The target is Immunity protein 10 from Comamonadaceae, or possibly one domain of it.

Target sequence: MRTQPNLTTRVLHAQCSASAYDACYEMAFVYCQDPAQRYCFSLTRYPERDEMELMVSDQVLTQVNDLDLSLDGSVLTARLDAGVADQLDGTGQYVIHLEASDEELQQLVLALEKIFEGKQGFKQVL

Starting nanobody, numbered sequentially along the chain: EVQLVESGGGLVQAGGSLRLSCVASGITRRIYFMAWYRQPPGNERDWVATIFANSTFYADSVKGRFTVSRDNAKNTLYLQMNSLEPEDTATYYCWDGGFRIWGQGTLVTVSS

Predicted starting complex, target first:
Amino acid sequence: MRTQPNLTTRVLHAQCSASAYDACYEMAFVYCQDPAQRYCFSLTRYPERDEMELMVSDQVLTQVNDLDLSLDGSVLTARLDAGVADQLDGTGQYVIHLEASDEELQQLVLALEKIFEGKQGFKQVL
Amino acid sequence: EVQLVESGGGLVQAGGSLRLSCVASGITRRIYFMAWYRQPPGNERDWVATIFANSTFYADSVKGRFTVSRDNAKNTLYLQMNSLEPEDTATYYCWDGGFRIWGQGTLVTVSS
């Protein structure tokens, strides 16, 4: 019997920090924090690793090989497989309204391109 | 063994300031993700501020009054708390998200 998709969605309004490669920490990252909900969504990847680390709520993390992630303007949407959501807090989809300048969005795209290098999961909607 | 030790708590009058410190010891890799949480009497632990790599984030209730910073040479996280209000009374905890550990807490009491 086929598993039904997870339809639980969390909507965030977040400030974001991103780097394609941080020389101090030797990783690529995106960290988005919604201060009103006190909730984060974060991806990190070390350059020589295949998996990325997905962390939510500051407290819960897992490793994933790929992730369905799209950026449309300043809205970042992530869809998690049910197994990944269960390893975290059960949320299956994130809609993240980024409070970011054009320059910050450019840094975010560069970071995501590095994190998803060799992967199919990241798409920009044009 | 990684440990976090907070200090700097105490009794202060409303409108006053305190600086909290959190010293990390036993570290095996570079610290990139640290945060302050607080637990008011009779309530759950609540997020205050985060430093992630070189960026800082604040709960709305503390923006403009609190400043988080880090001294990487000393492996120390700071919380500068200004314009303190009685609602800021809590035990303040340091959290390291990379090692996923808590400190033991330091009590801040703000009297009116």
């Amino acid at each position: 019997m086929r598993t039904q998709p997870n339809l639980t969605t969390r909507v965030l309004h977040a400030q974001c920090s991103a780097s394609a490669y941080d020389a101090c920490y030797e990783m690529a990252f995106v960290y988005c924090q919604d201060p009103a909900q006190r909730y984060c969504f974060s991806l990190t990847r070390y350059p020589e690793r295949d998996e990325m680390e997905l962390m939510v709520s500051d407290q819960v993390l897992t490793q994933v090989n790929d992730l369905d992630l799209s950026l449309d303007g300043s809205v970042l949407t992530a869809r998690l497989d049910a197994g990944v959501a269960d390893q975290l807090d059960g949320t299956g989809q994130y809609v993240i309204h980024l409070e970011a300048s054009d320059e910050e969005l450019q840094q975010l795209v560069l970071a995501l391109e590095k994190i998803f290098e060799g992967k199919q999961g990241f798409k920009q909607v044009l | 063994e990684v440990q976090l030790v907070e200090s700097g708590g105490g009794l202060v009058q409303a409108g006053g300031s305190l600086r909290l410190s959190c010293v990390a010891s036993g570290i095996t890799r570079r610290i990139y993700f640290m945060a302050w949480y607080r637990q008011p009497p009779g309530n759950e632990r609540d997020w205050v501020a985060t430093i992630f790599a070189n960026s800082t984030f604040y709960a709305d209730s503390v923006k403009g009054r609190f400043t988080v910073s880090r001294d990487n040479a000393k492996n120390t996280l700071y919380l500068q708390m200004n314009s303190l209000e009685p609602e800021d009374t809590a035990t303040y905890y340091c959290w390291d998200g990379g090692f996923r550990i808590w400190g033991q807490g330091t009590l801040v009491t703000v009297s009116s």

All structures and binding effects below are model predictions, and experiments could show otherwise.

## Variant 1: R30L/G97A

The predicted effect of R30L/G97A is strongly negative. In the starting design, which remains the baseline, R30 in CDR1 lies against target C24 and Y25 and hydrogen-bonds to the C24 backbone, while G97 in CDR3 has no persistent contact. Leucine cannot supply that side-chain bond, but the variant cannot be placed reliably on the target, so the cause is uncertain.

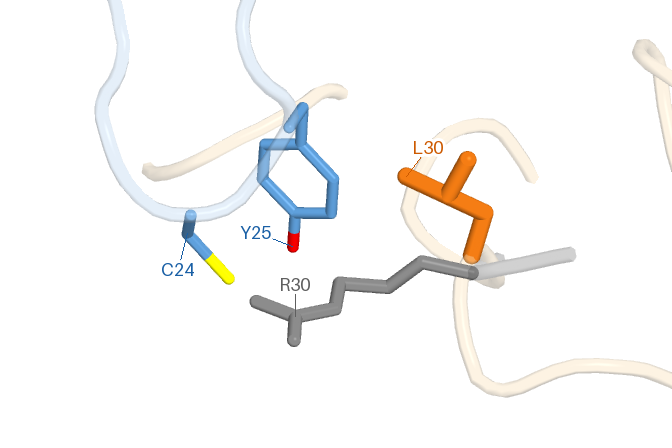
R30L near target C24 and Y25, with the variant laid onto the earlier pose (old side chain gray, new orange, target residues blue). Each close-up shows one of several predicted models, with close polar atoms joined by dashes; the text goes by what most predictions agree on, which may be fewer bonds.

## Variant 2: T50F/R100S

T50F/R100S is expected to be a much weaker binder. In the baseline, T50 in CDR2 touches target Y31, and R100 in CDR3 reaches target L61 and hydrogen-bonds to the target Q59 backbone. Phenylalanine may crowd the first site and serine may fall short of the second, although no trustworthy pose emerges to show either.

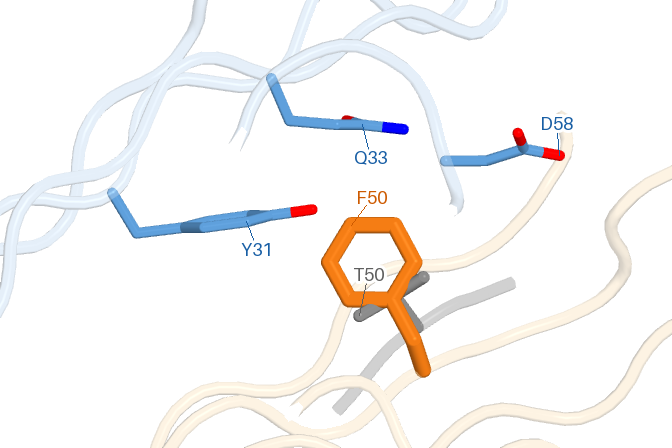
T50F with target Y31, Q33 and D58.

## Variant 3: F33H/T56P

F33H/T56P is computed to be favorable and becomes the baseline. In CDR1, H33 keeps the phenylalanine's contacts with target M55 and D58, gives up target Y31 and adds a hydrogen bond to target D58. A polar ring plausibly suits this acidic neighbor. Position 56 in CDR2 has no lasting contact before or after, but proline could stiffen the loop, so the credit cannot be assigned.

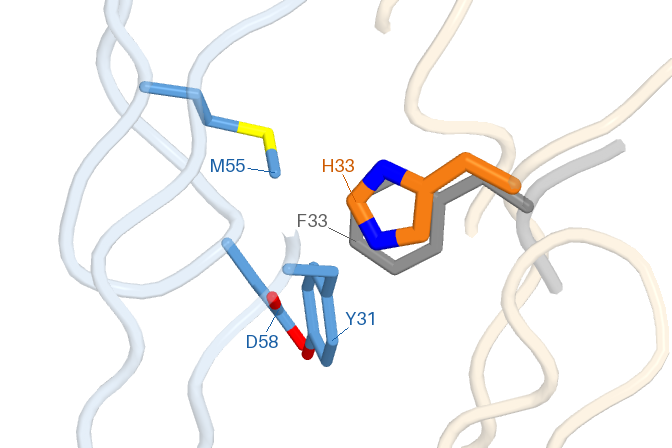
F33H with target Y31, M55 and D58.

## Variant 4: Y32F/F57Y

Predicted affinity is lower with Y32F/F57Y, and the baseline stands. F32 in CDR1 still meets target Y25 and M27 but lacks the hydroxyl that bonded to target E53. Y57 in CDR2 keeps its contacts with target Q15, Y31 and Q33 and gains hydrogen bonds to target S17. This exchange of polar contacts does not settle which mutation is responsible.

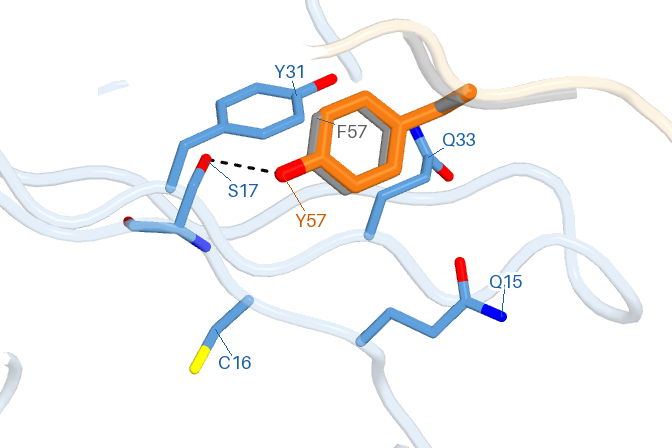
F57Y with target Q15, C16, S17, Y31 and Q33.

## Variant 5: I31S

I31S is expected to help and is carried forward. Both side chains at this CDR1 position only graze target Y25, and binder H33 loses its hydrogen bond to target D58, so the contacts do not explain the gain. A small polar residue may simply suit a position with little to bury.

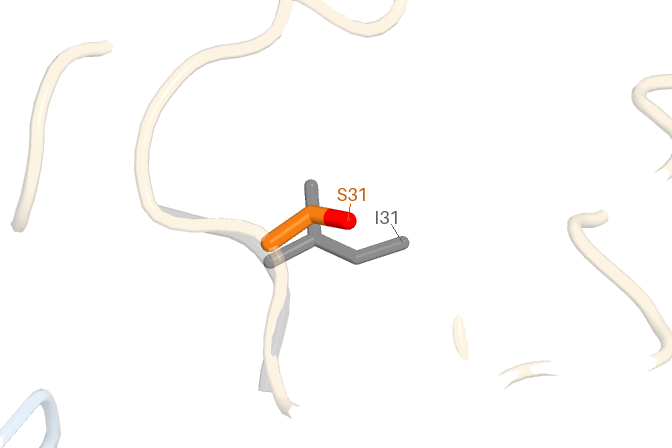
I31S, with no target residue near enough to be drawn.

## Variant 6: Y32L/T50N

Y32L/T50N is computed to be highly unfavorable and is dropped. L32 stays against target Y25 and M27 and reaches target F29, but loses the bond to target E53. N50 hydrogen-bonds to target Y31 and Q33, while binder F57 loses touch with target C16 and S17. The new bonds may not repay the cost of burying an amide, though neither mutation is isolated.

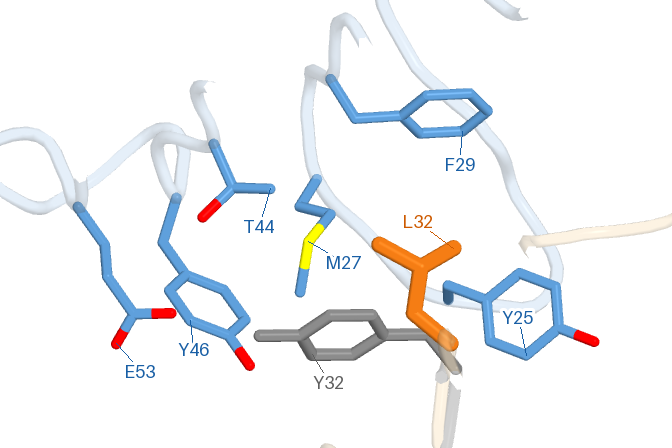
Y32L with target Y25, M27, F29, T44, Y46 and E53.

## Variant 7: Y32P/G98Y

For Y32P/G98Y the predicted effect is positive, and both mutations enter the baseline. P32 retains the contacts with target Y25 and M27 without the bond to target E53, which is therefore dispensable in this combination. Y98 gives CDR3 a new aromatic contact with target Y46. Binder R29 also gains a hydrogen bond to the target Y25 backbone, and binder F52 reaches target M27. A stiffer CDR1, the added ring or both could account for the gain.

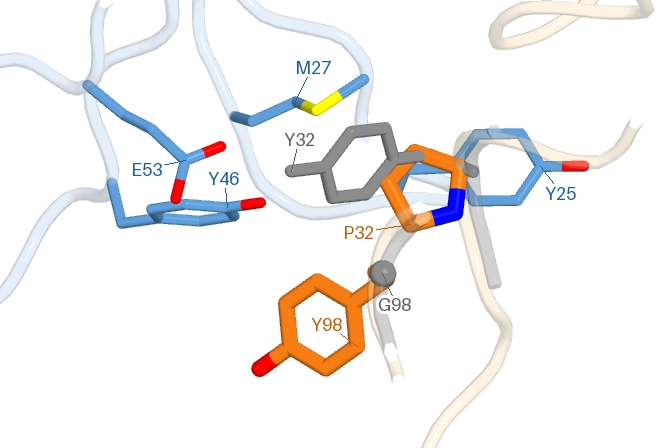
Y32P/G98Y with target Y25, M27, Y46 and E53.

## Variant 8: F52Y/G97S

F52Y/G97S is expected to hurt and is not kept. Y52 in CDR2 stays against target M27, F29 and Y31 and adds a hydrogen bond to target T44, while S97 bonds to the target D58 backbone. However, binder Y98 leaves target Y46, R29 loses its bond to target Y25, and framework D60 loses a backbone bond to target P35. The new hydroxyls may be accommodated at the expense of existing contacts.

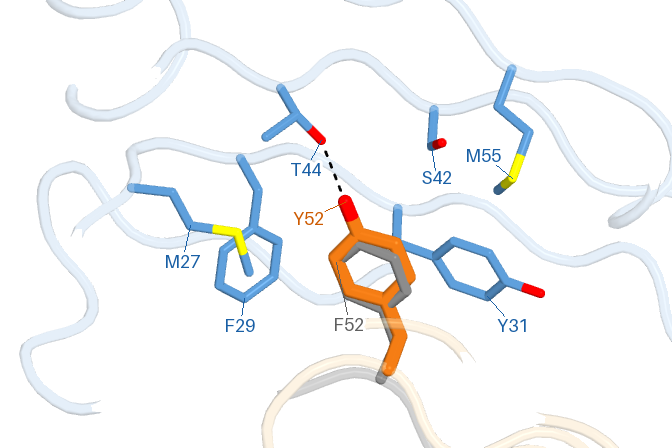
F52Y with target M27, F29, Y31, S42, T44 and M55.

## Variant 9: A53R

A53R gives much lower predicted affinity, leaving the baseline unchanged. The CDR2 alanine sits against target Y25 and F29. Arginine keeps these contacts and forms a salt bridge with target D22, but binder F57 parts from target S17 and binder D60 from target P35. The site may be too tight for a long side chain, even one with a charge partner.

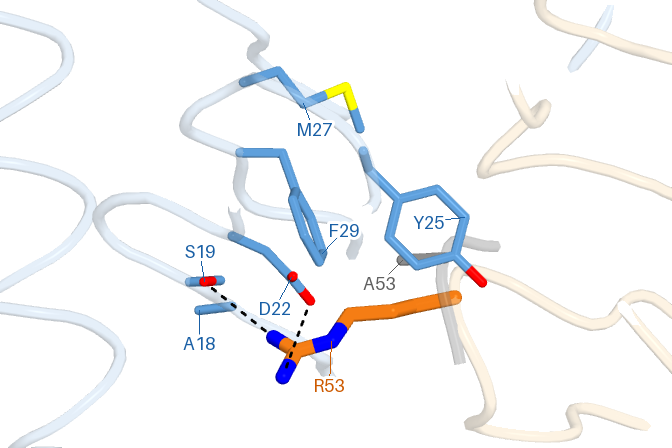
A53R with target A18, S19, D22, Y25, M27 and F29.

## Variant 10: R29Y/R100N

R29Y/R100N is expected to be a weaker binder and is set aside. Neither replacement holds a contact with the target. Position 29 in CDR1 loses its bond to the target Y25 backbone, and position 100 loses target Q59 and L61. Asparagine is probably too short to cover that patch, but either loss could matter.

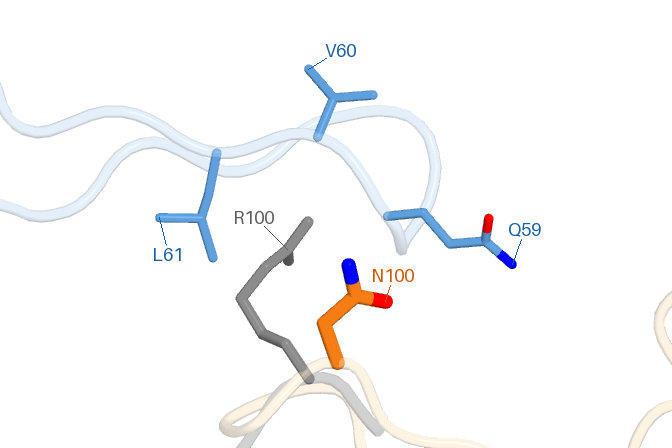
R100N with target Q59, V60 and L61.

## Variant 11: R29L/R30L

The predicted effect of R29L/R30L is negative, so both arginines stay. L29 trades a hydrogen bond for nonpolar contact with target Y25. L30 bonds to target Y25 through its backbone but no longer rests against target C24 and Y25. Binder F52 also loses target M27 and A53 loses target Y25, suggesting that changes in CDR1 disturb the seating of CDR2.

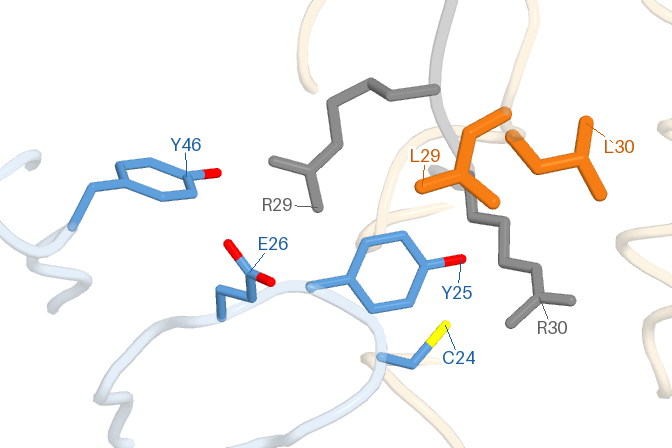
R29L/R30L with target C24, Y25, E26 and Y46.

## Variant 12: S31F/Y58F

S31F/Y58F is computed to be unfavorable and is discarded. Before and after, position 31 only brushes target Y25, and position 58 in CDR2 only brushes target P35. The added hydrophobicity thus finds little to bury. Binder R29, D60 and Y98 lose interactions with target Y25, P35 and Y46, respectively, which points to an indirect effect.

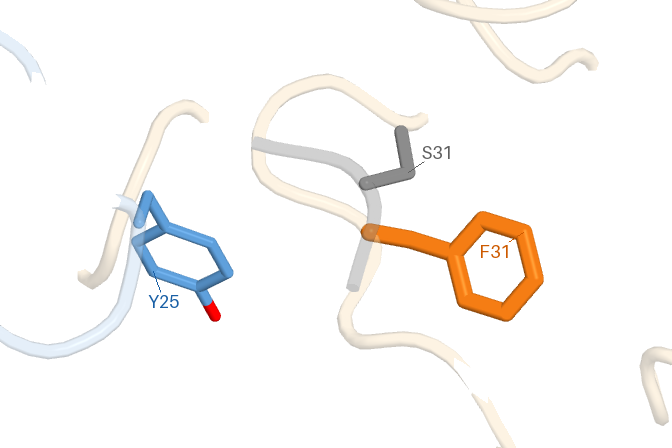
S31F beside target Y25.

## Variant 13: R30Y/F57L

Predicted affinity falls sharply with R30Y/F57L, and neither mutation is retained. Y30 touches target Y25 but no longer target C24. L57 keeps target Q15 and Y31 and picks up target C16, but gives up target S17 and Q33. A flat ring may span these strand residues better than branched leucine, although the CDR1 change could contribute as well.

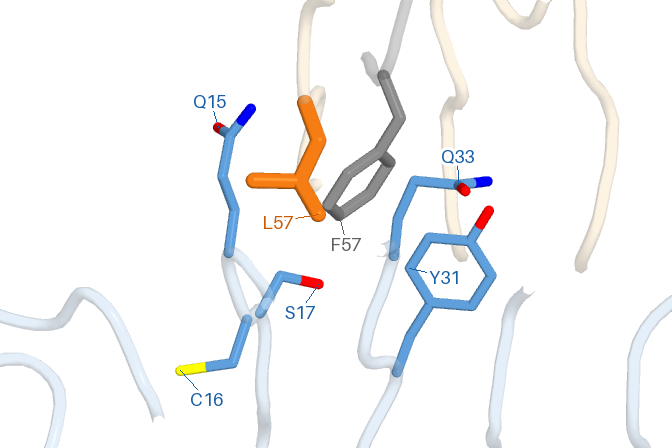
F57L with target Q15, C16, S17, Y31 and Q33.

## Variant 14: T50Y

T50Y alone is expected to hurt severely, and the baseline holds. Threonine here makes only slight contact with target Y31 and D58. Tyrosine reaches target M55 and Q59, but the pose shifts, breaking the salt bridge from framework D46 to target R38 and separating framework W47 from target Q33. Limited room would fit this result and the earlier variants carrying F50 or N50.

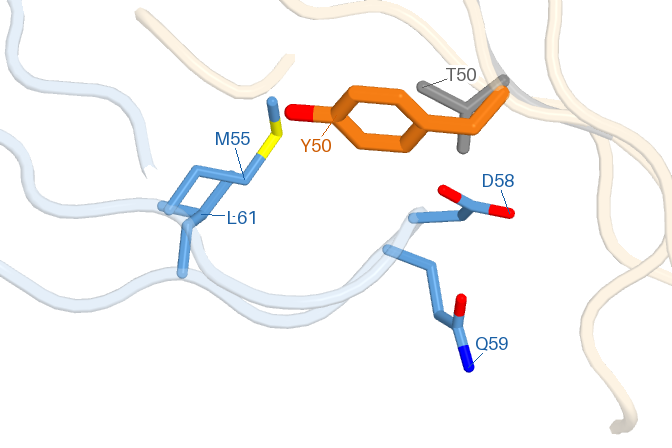
T50Y with target M55, D58, Q59 and L61, the old binder laid onto the new pose.

## Variant 15: R30L/Y98Q

With R30L/Y98Q the predicted effect is negative, and the variant is not adopted. L30 again exchanges the arginine's contacts with target C24 and Y25 for a backbone hydrogen bond to target Y25. Q98 does not maintain the ring's contact with target Y46. Both positions give up packing, so either may be responsible.

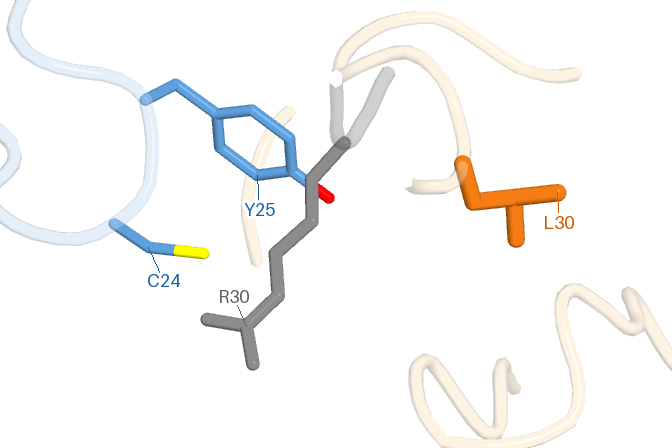
R30L with target C24 and Y25.

## Variant 16: G97V

G97V is computed to be unfavorable, so glycine stays. Glycine scarcely reaches target L61, whereas valine contacts target M55 and D58. Meanwhile, neighboring binder Y98 loses target Y46, as it did in the variant carrying S97. Glycine may permit a CDR3 conformation that a side chain disrupts.

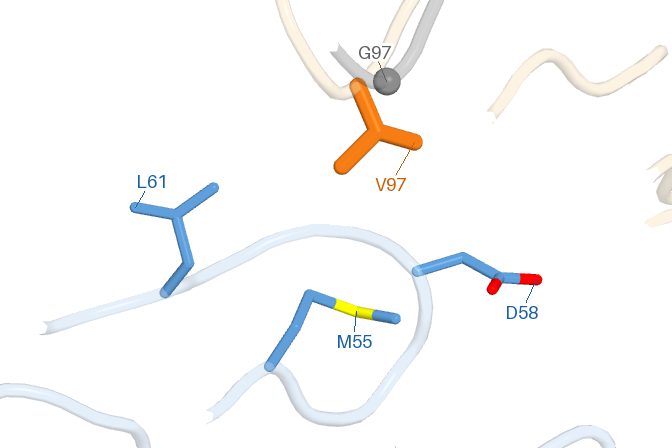
G97V with target M55, D58 and L61.

## Variant 17: W95Y/G97L

W95Y/G97L is expected to be a far weaker binder and is rejected. W95 in CDR3 lies against target Q59, which the smaller tyrosine only skims. L97 adds a contact with target D58, placing a nonpolar group beside a carboxylate. Reduced ring surface and the loss of glycine could both contribute.

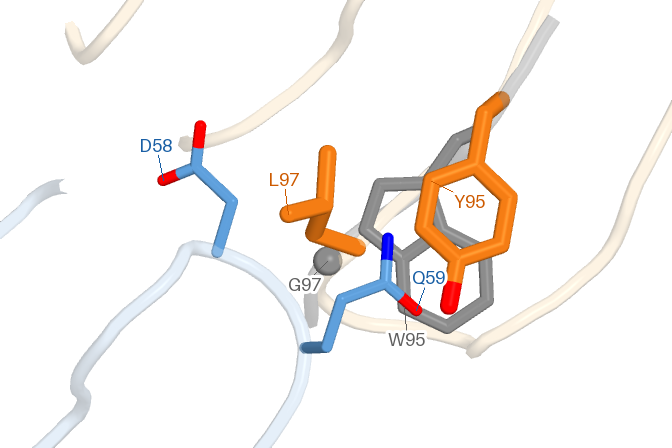
W95Y/G97L with target D58 and Q59.

## Variant 18: R100F

R100F leaves predicted affinity essentially unchanged, and the baseline keeps arginine. Phenylalanine loses the hydrogen bond to the target Q59 backbone but lies against target Q59 and L61. Together with the variants carrying S100 or N100, this suggests that covering the patch matters more than charge.

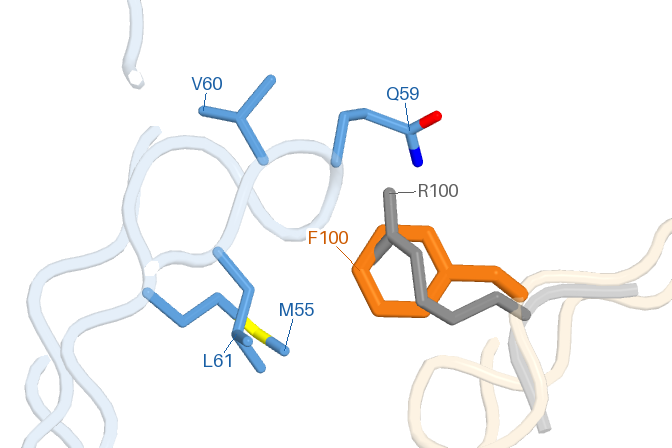
R100F with target M55, Q59, V60 and L61.

## Variant 19: A53L

The predicted effect of A53L is strongly negative, and alanine is retained. Leucine keeps target Y25 and F29 and adds target A18 and S19, so lost contacts do not explain the result. Since charged arginine and nonpolar leucine both fare poorly here, size is the likely problem.

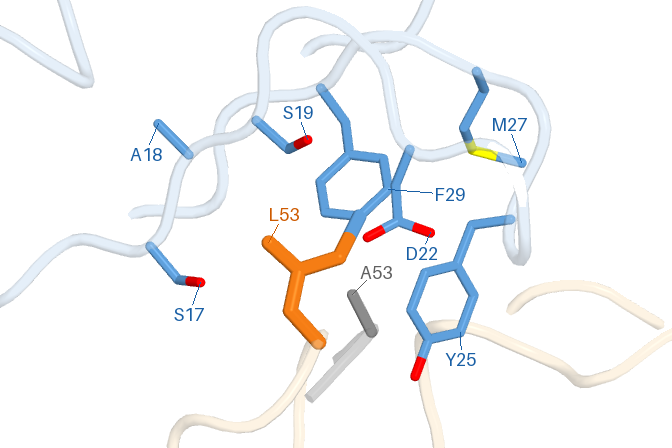
A53L with target S17, A18, S19, D22, Y25, M27 and F29.

## Final design and target preferences

The best design is variant 7, which carries I31S/Y32P/F33H/T56P/G98Y. It has a confidently modelled interface and is expected to be a much stronger binder than the starting nanobody.

Final sequence: EVQLVESGGGLVQAGGSLRLSCVASGITRRSPHMAWYRQPPGNERDWVATIFANSPFYADSVKGRFTVSRDNAKNTLYLQMNSLEPEDTATYYCWDGYFRIWGQGTLVTVSS

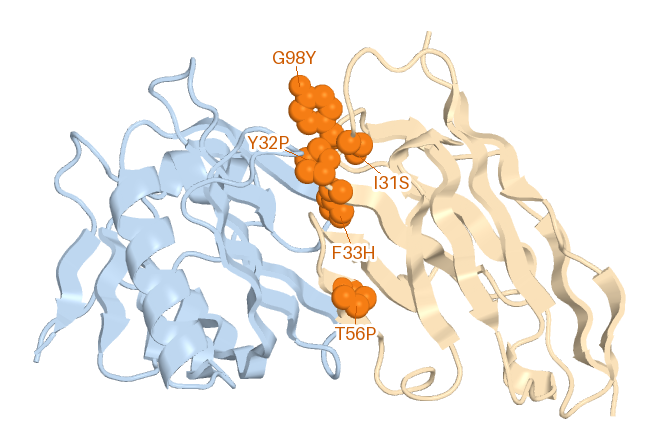
The final complex, with the target pale blue, the binder pale orange and side chains that differ from the start as orange spheres.

The predictions favor a binder that closely surrounds target Y25, using R29, R30, P32 and A53 together with hydrogen bonds from framework R70 and N72. They also favor aromatic rings across the target's strands: F52 on target M27, F29 and Y31, and F57 on target Q15, S17, Y31 and Q33. Binder H33 supplies a polar ring beside target M55 and D58.

In CDR3, the favored residues are large, with W95 on target Q59, Y98 on target Y46, and arginine or phenylalanine at position 100 to cover target L61. Most of these preferences rest on paired mutations and are tentative. The framework contributes too, although it is not varied here: D46 forms a salt bridge with target R38, W47 meets target Q33, R38 and D58, D60 lies against target P35 and A36, and Y37 and W102 engage target Q59.

Single mutations give the clearest evidence, and they favor the small residues S31, T50, A53 and G97. The predictions argue most strongly against bulk at binder positions 50 and 53, and also against adding a side chain at 97. An extra hydrogen bond, salt bridge or nonpolar contact is not expected to help if it unsettles the rest of the interface.